The starting design is a 77-residue helical minibinder that lays its first and third helices against the glycine cleavage system H protein.

Target sequence: MTRYYTEDHEWIDVDGDSATVGITDYAQSQLGDIVFAEVPAPDTVLKKGGDAAVVESVKAASDVYAPVSGTVTEGNDALEGDPSLVNSDPEGDGWFFKLTLSDTGELDSLMDADAYKAFVEAL

Starting design: HIIFPKDPKARIRMMLKIARQFLAEGNVKLFLEALDLIKEYVEELIENEKDEKDKKYFKRKLKFLKELKEIVKEENQ

Folding the sequences together gives this model.
């Protein structure tokens, strides 16, 4: 399992053709308390950089973008009942959706953990 | 002509964006009034929606709107 990051503060864990997507600890800290989350339905076709999910705090709604293209296999139903999981465990149980990758070459443009750490520190 | 999105989810998002502009300007009263209008629209959506998945989504959205109103009222009292 290998984790990559986007400039929009999504993380993606890749295991073969399957992946899990969420937002980073940095992202949830910038959004504040999450009070609503919308995850994609199974069988939704996503394009890299396209809208995949929505998070809402008191002051703003923010889009979660697909880090890579693929077809959604599962949205995290736990976020329906407890959106605060995104705050408390953003990089674990607070995941948003899982997908089957359609183009693994798209991972080449994403950041690894060290590159993402440097990216965040330069903000 | 002002064109509102035909899709109800997109329309709710646009209405919330407008409401949040009032909050950003410090106009809590107009924000709360705008939330009440959004709640009324969502209640109509729930009443008329036949798809159980969409109805469940709108019920979650209504709960969120109620919670949002209470949070802002508490922070401004």

Every structure and binding outcome here comes from computational prediction, not measurement.

On binder helix 1, K9, R13 and R20 form salt bridges with target E38, D63 and E56, respectively. R20 also hydrogen-bonds to the backbone of target S57 and V58 and lies against target K59 and A60.

On helix 3, binder Y57, R60, K61 and F64 surround target F36, while binder L68 and I71 cover target V58. Binder K56 and K61 add salt bridges to target E80 and E56. Each design below is made from and compared with the reference, the best design so far.

## Design 1

R20K with F64A leaves predicted affinity about the same, so the starting design remains the reference. Lysine keeps the salt bridge to target E56, and one backbone hydrogen bond moves from target V58 to A60. Alanine still touches target V35 and F36 but no longer reaches E56. Binder L68 gains contact with target V35, and binder K9 loses its salt bridge. The mutations may each be neutral, or may offset each other.

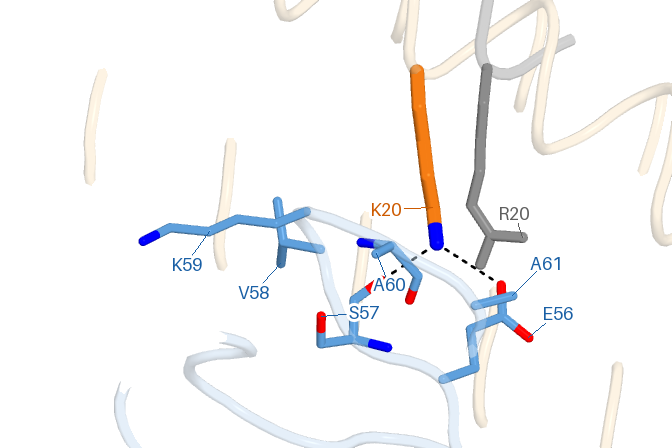
R20K beside target E56 to A61, with the old side chain gray, the new one orange and target residues blue. Dashes in these pictures mark polar contacts in a single prediction; the text counts only contacts that most of the models share.

## Design 2

With I2V and K61M, the design is predicted to bind worse. Binder position 2 lies in a loop and makes no lasting target contact with either side chain. Methionine at 61 stays against target F36 but cannot form the salt bridge to target E56. That loss is the likelier cause, although the two mutations are not separated.

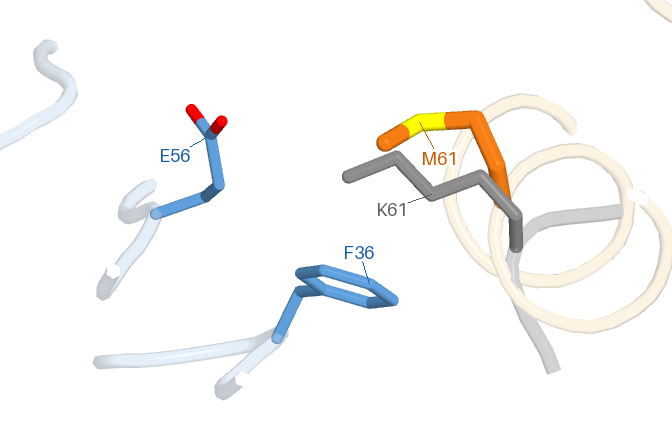
K61M with target F36 and E56.

## Design 3

R20H and I38T give much lower predicted affinity. No reliable binding pose emerges, so only the old contacts offer clues. Binder I38, on helix 2, has no stable target contact. Histidine is shorter than arginine and mostly uncharged, so it probably cannot hold both target E56 and the neighboring backbone.

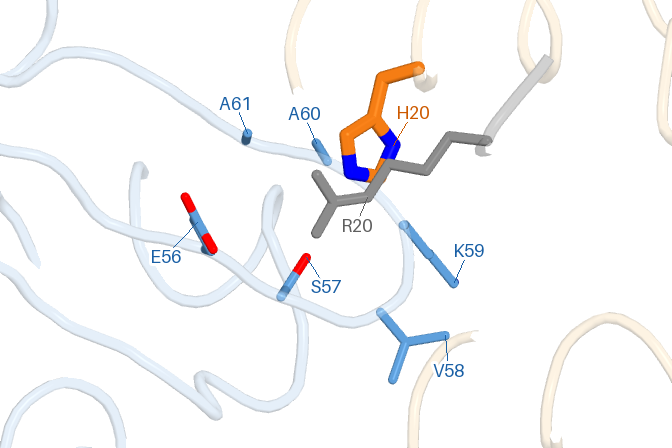
R20H with target E56 to A61.

## Design 4

The combination of K9G, R20M and L68I is predicted to bind far more weakly, and its placement is uncertain. It removes the charges that pair with target E38 and E56 from helix 1, and alters the branching of a side chain resting on target V58. Glycine may also loosen the helix. Any of these could contribute.

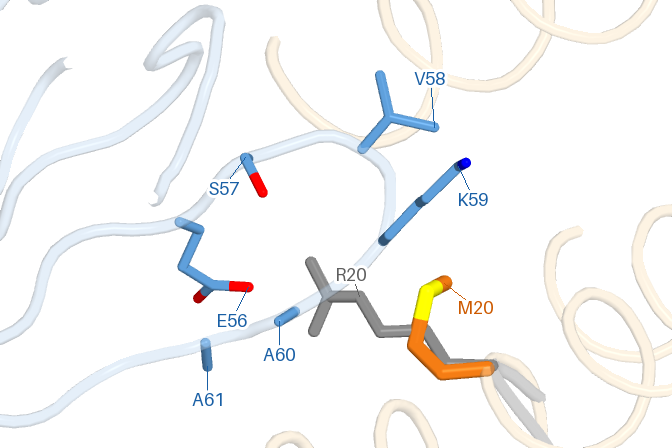
R20M near target E56 to A61, with the variant laid onto the reference pose.

## Design 5

L23P and Y57R are predicted to destabilize the complex greatly, leaving no dependable pose. Binder L23 only grazes target V58, but proline lacks the backbone NH a helix needs and could distort helix 1 near R20. Y57R removes a ring that rests on target F36 and E38, along with tyrosine's hydrogen bond to E38.

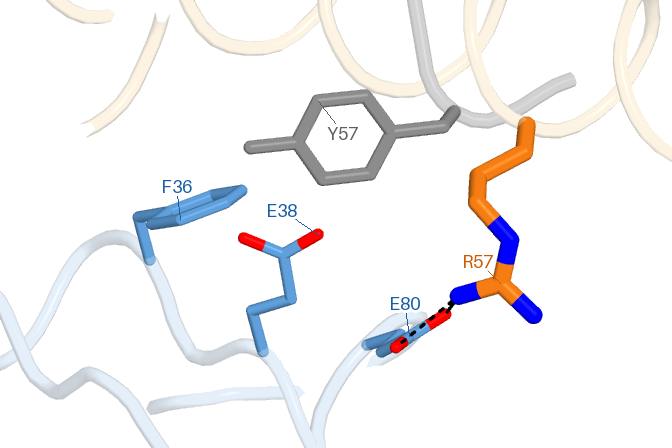
Y57R with target F36, E38 and E80.

## Design 6

With R13F and L23W, predicted affinity is far lower, and the binder cannot be placed with confidence. Phenylalanine cannot replace the salt bridge from binder R13 to target D63. Tryptophan might crowd the edge of the interface, where binder L23 just brushes target V58.

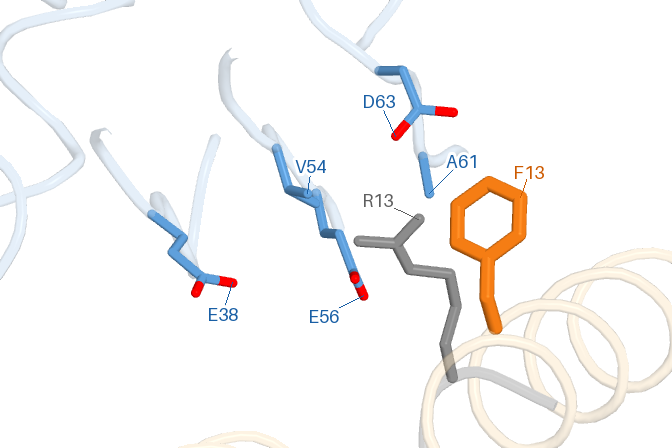
R13F with target E38, V54, E56, A61 and D63.

## Design 7

The design carrying K9Q and R20A is predicted to bind much worse and has no well-defined pose. Neither new side chain can form a salt bridge, and alanine also lacks the arginine group that hydrogen-bonds to the backbone of target S57 and V58. Because design 1 tolerates losing the bridge from binder K9, R20A is the stronger suspect.

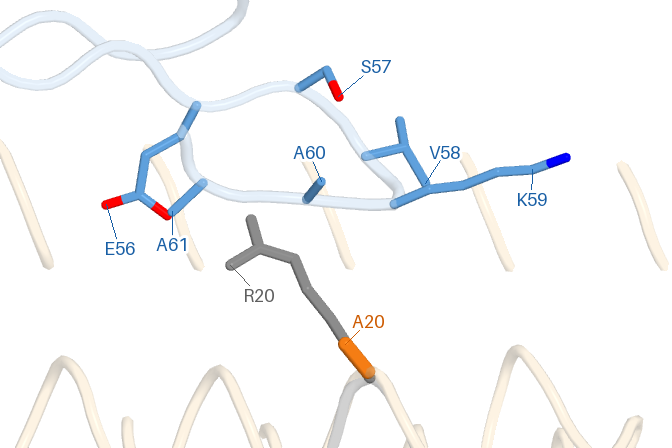
R20A near target E56 to A61, with the variant superimposed on the reference pose.

## Design 8

R13E paired with L23V is predicted to bind far more weakly, with no trustworthy pose. Glutamate puts a negative charge where arginine pairs with target D63, plausibly turning attraction into repulsion. Valine changes only a marginal contact with target V58, though it suits a helix less well than leucine.

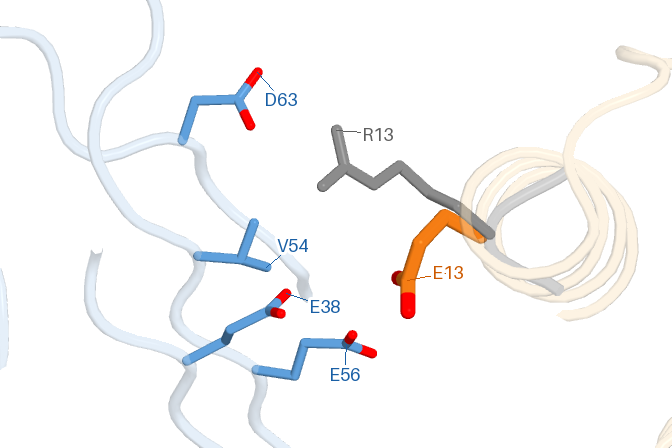
R13E with target E38, V54, E56 and D63.

## Design 9

Together, R20K and K61M are predicted to destabilize the complex severely, and the binding geometry is unresolved. In the reference, both positions form salt bridges with target E56. Each mutation fares better with its partner in design 1 or 2, which suggests that lysine at 20 is a poorer substitute once the second bridge is gone.

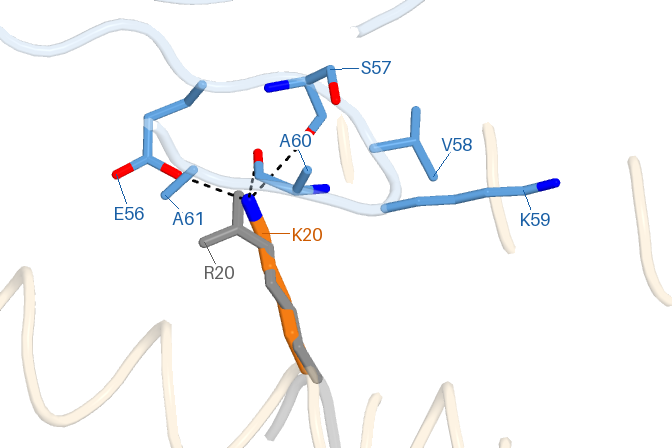
R20K with target E56 to A61.

## Design 10

R13E, Y57N and K61D make predicted affinity much lower, and no credible pose is found. Two positive partners of target D63 and E56 become acidic, and the tyrosine ring against target F36 disappears. Charge repulsion and lost packing probably act together.

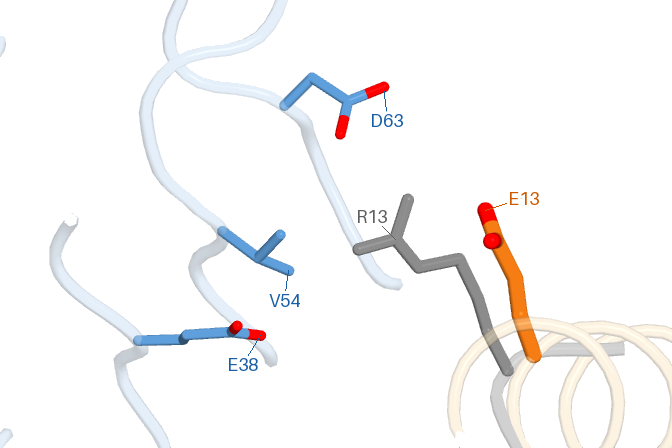
R13E near target E38, V54 and D63, with the variant laid onto the reference pose.

## Design 11

With R13A, R20E and K61L, the design is predicted to bind far worse, and its position on the target is unclear. The mutations remove the binder's bridge to target D63 and both bridges to target E56. Glutamate at 20 would also be expected to repel that same E56.

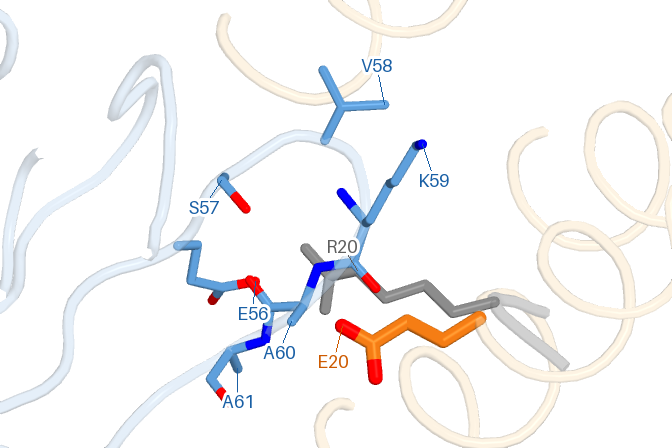
R20E near target E56 to A61, with the variant overlaid on the reference pose.

## Design 12

F64A and L65V give much higher predicted affinity, and both carry forward in the new reference. Binder A64 keeps contact with target V35 and F36 while giving up target E56. Position 65 has no sustained target contact before or after.

Elsewhere, binder L68 reaches target V35, and binder K63 hydrogen-bonds to the backbone of target G81. Other shifts look less favorable: binder K9 and R13 lose their salt bridges, binder Y57 stops packing against target E38, and binder E75 approaches the like-charged target D33.

The smaller side chains may let helix 3 settle better over target V35. F64A cannot take sole credit, since it brings no net gain alongside R20K in design 1.

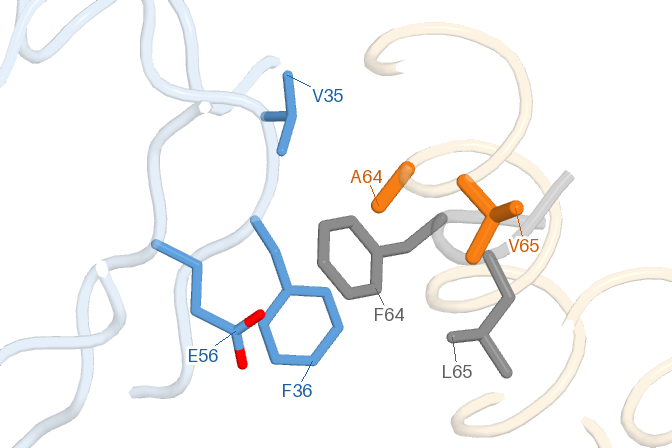
F64A and L65V with target V35, F36 and E56.

## Design 13

K56R with R60V is predicted to bind more weakly than the new reference. Binder K56 now only skims target E80, and arginine there restores a salt bridge and adds packing. Valine at 60 still touches target F36 and E80 but loses the hydrogen bond to the backbone of target A37. That loss, or valine's poorer fit to a helix, may outweigh the added bridge.

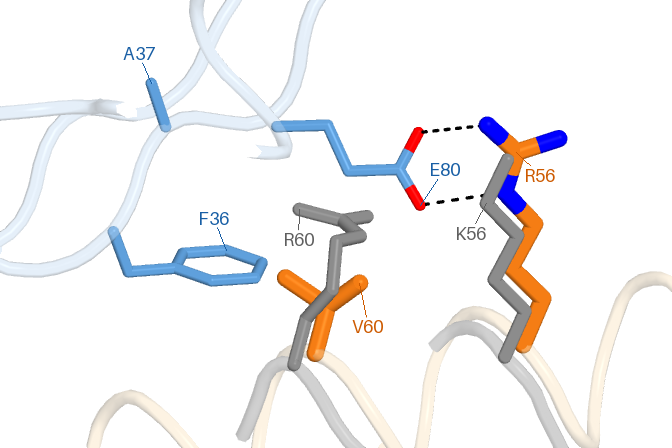
R60V and K56R with target F36, A37 and E80.

## Design 14

R20K, E40D and K61M are predicted to destabilize the complex. Binder position 40, on helix 2, makes no consistent target contact either way. Lysine at 20 keeps the bridge to target E56, but trades the backbone bond to target V58 for one to A60 and loses packing against K59 and A60. Binder M61 drops the second bridge, binder K63 loses its bond to target G81, and binder E75 is no longer near target D33. As in design 9, a looser hold around target E56 is a plausible cause.

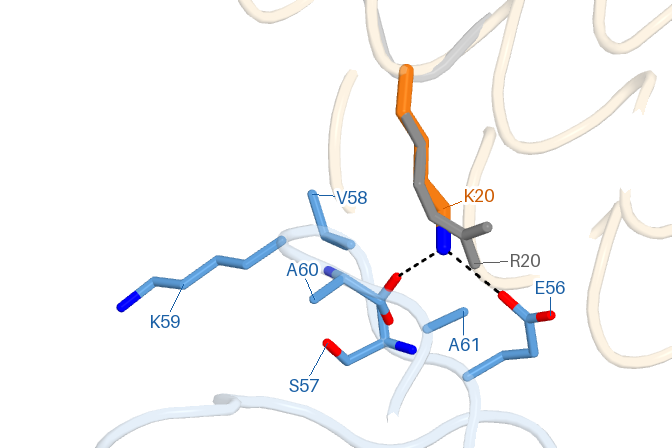
R20K alongside target E56 to A61.

## Design 15

With K61M, E67V and L68M, the design is predicted to bind more tightly and becomes the reference, keeping all three. Binder M61 retains target F36 but loses the bridge to target E56. Binder V67 touches target V35, and binder M68 touches target V35 and V58, just as their predecessors do. Binder R20 gains a backbone hydrogen bond to target A60, and binder Y57 again rests against target E38.

Valine is a more natural neighbor than glutamate for nonpolar target V35, and flexible methionine may fit the two target valines better. Since the earlier designs containing K61M all fare worse, it may be tolerated here rather than helpful.

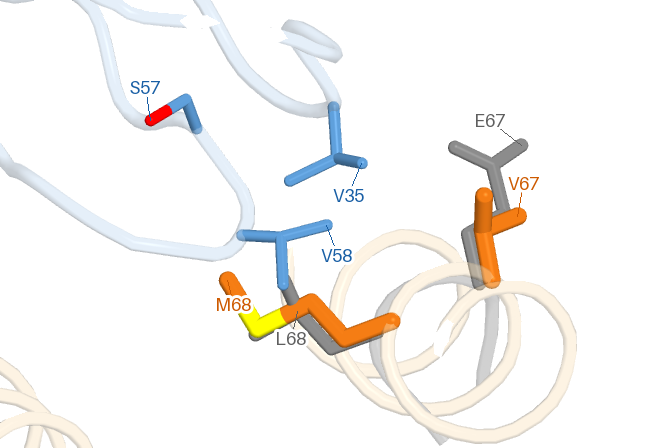
L68M and E67V with target V35, S57 and V58.

## Design 16

After F31L, Y57N and M68V, predicted affinity is far lower, and the binder adopts a different pose. Asparagine at 57 leaves target F36 and E38 and hydrogen-bonds to the backbone of target G81. Valine at 68 keeps target V58 but loses V35, while binder position 31, on helix 2, loses its faint contact with target V58. Shrinking all three side chains probably removes packing that sets the binder's orientation.

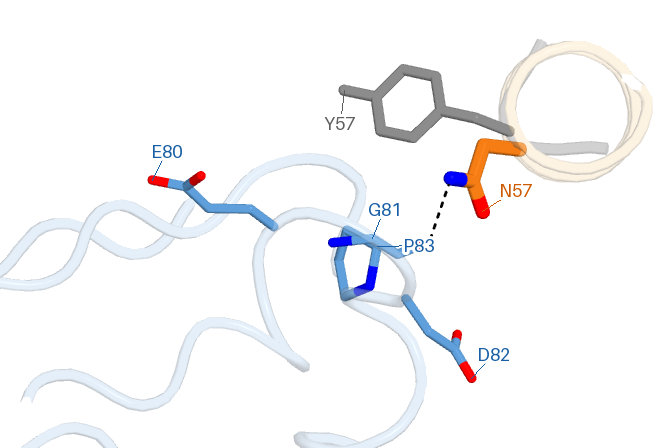
Y57N near target E80, G81, D82 and P83, with the old binder laid onto the new pose.

## Design 17

The design with R20I, R60S and M61L is predicted to bind much worse. Isoleucine lies along target V58 to A61 but makes neither arginine's salt bridge nor its backbone hydrogen bonds. Serine keeps target F36 while losing A37 and E80, and leucine touches F36 as methionine does. Binder R13 gains contacts with target V54 and A61, and binder K17 with A61, while binder I71 and E75 part from target D33. The new contacts apparently cannot replace the polar anchors of the two arginines.

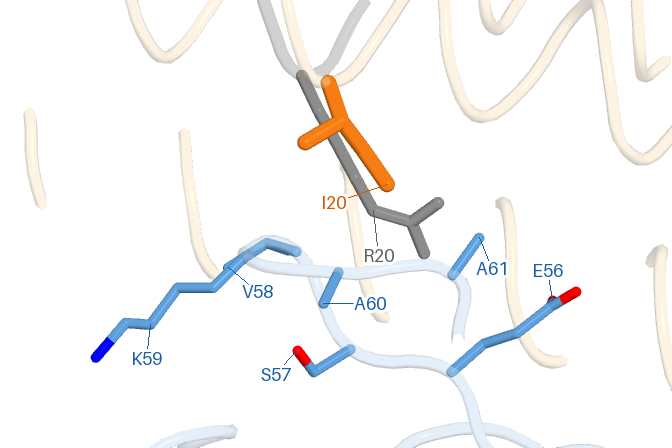
R20I with target E56 to A61.

## The final design

The best overall is design 15, which carries K61M, F64A, L65V, E67V and L68M. It is predicted to bind far more tightly than the starting design, with a confidently modelled interface that includes the salt bridge from binder R13 to target D63.

Final sequence: HIIFPKDPKARIRMMLKIARQFLAEGNVKLFLEALDLIKEYVEELIENEKDEKDKKYFKRMLKAVKVMKEIVKEENQ

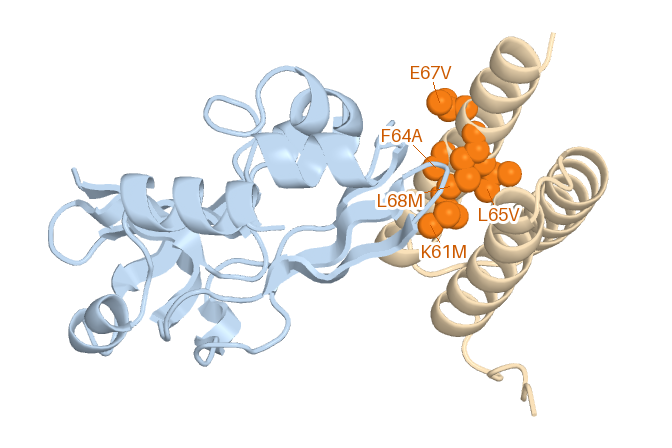
The whole final complex, with the target pale blue, the binder pale orange and side chains that differ from the start as orange spheres.

## What this target wants

The predictions favor positive anchors on helix 1 beside a largely nonpolar face on helix 3. Binder position 20 is best served by arginine, which engages target E56 and the adjacent backbone at once; lysine holds level only in a design that retains K61. Arginine also suits binder position 13, opposite target D63, and position 60, where it reaches the backbone of target A37.

Over target V35, F36 and V58, the favored binder surface combines aromatic Y57, small A64 and nonpolar V67, M68 and I71, with V65 outside the contact area. Binder position 61 needs to lie against target F36, and methionine there succeeds only alongside V67 and M68.

The predictions argue against acidic residues facing target E56 or D63, uncharged replacements for the three arginines, proline within helix 1, and loss of the ring at binder position 57. Because every design changes several residues, these preferences are firmer for the combinations than for any single mutation.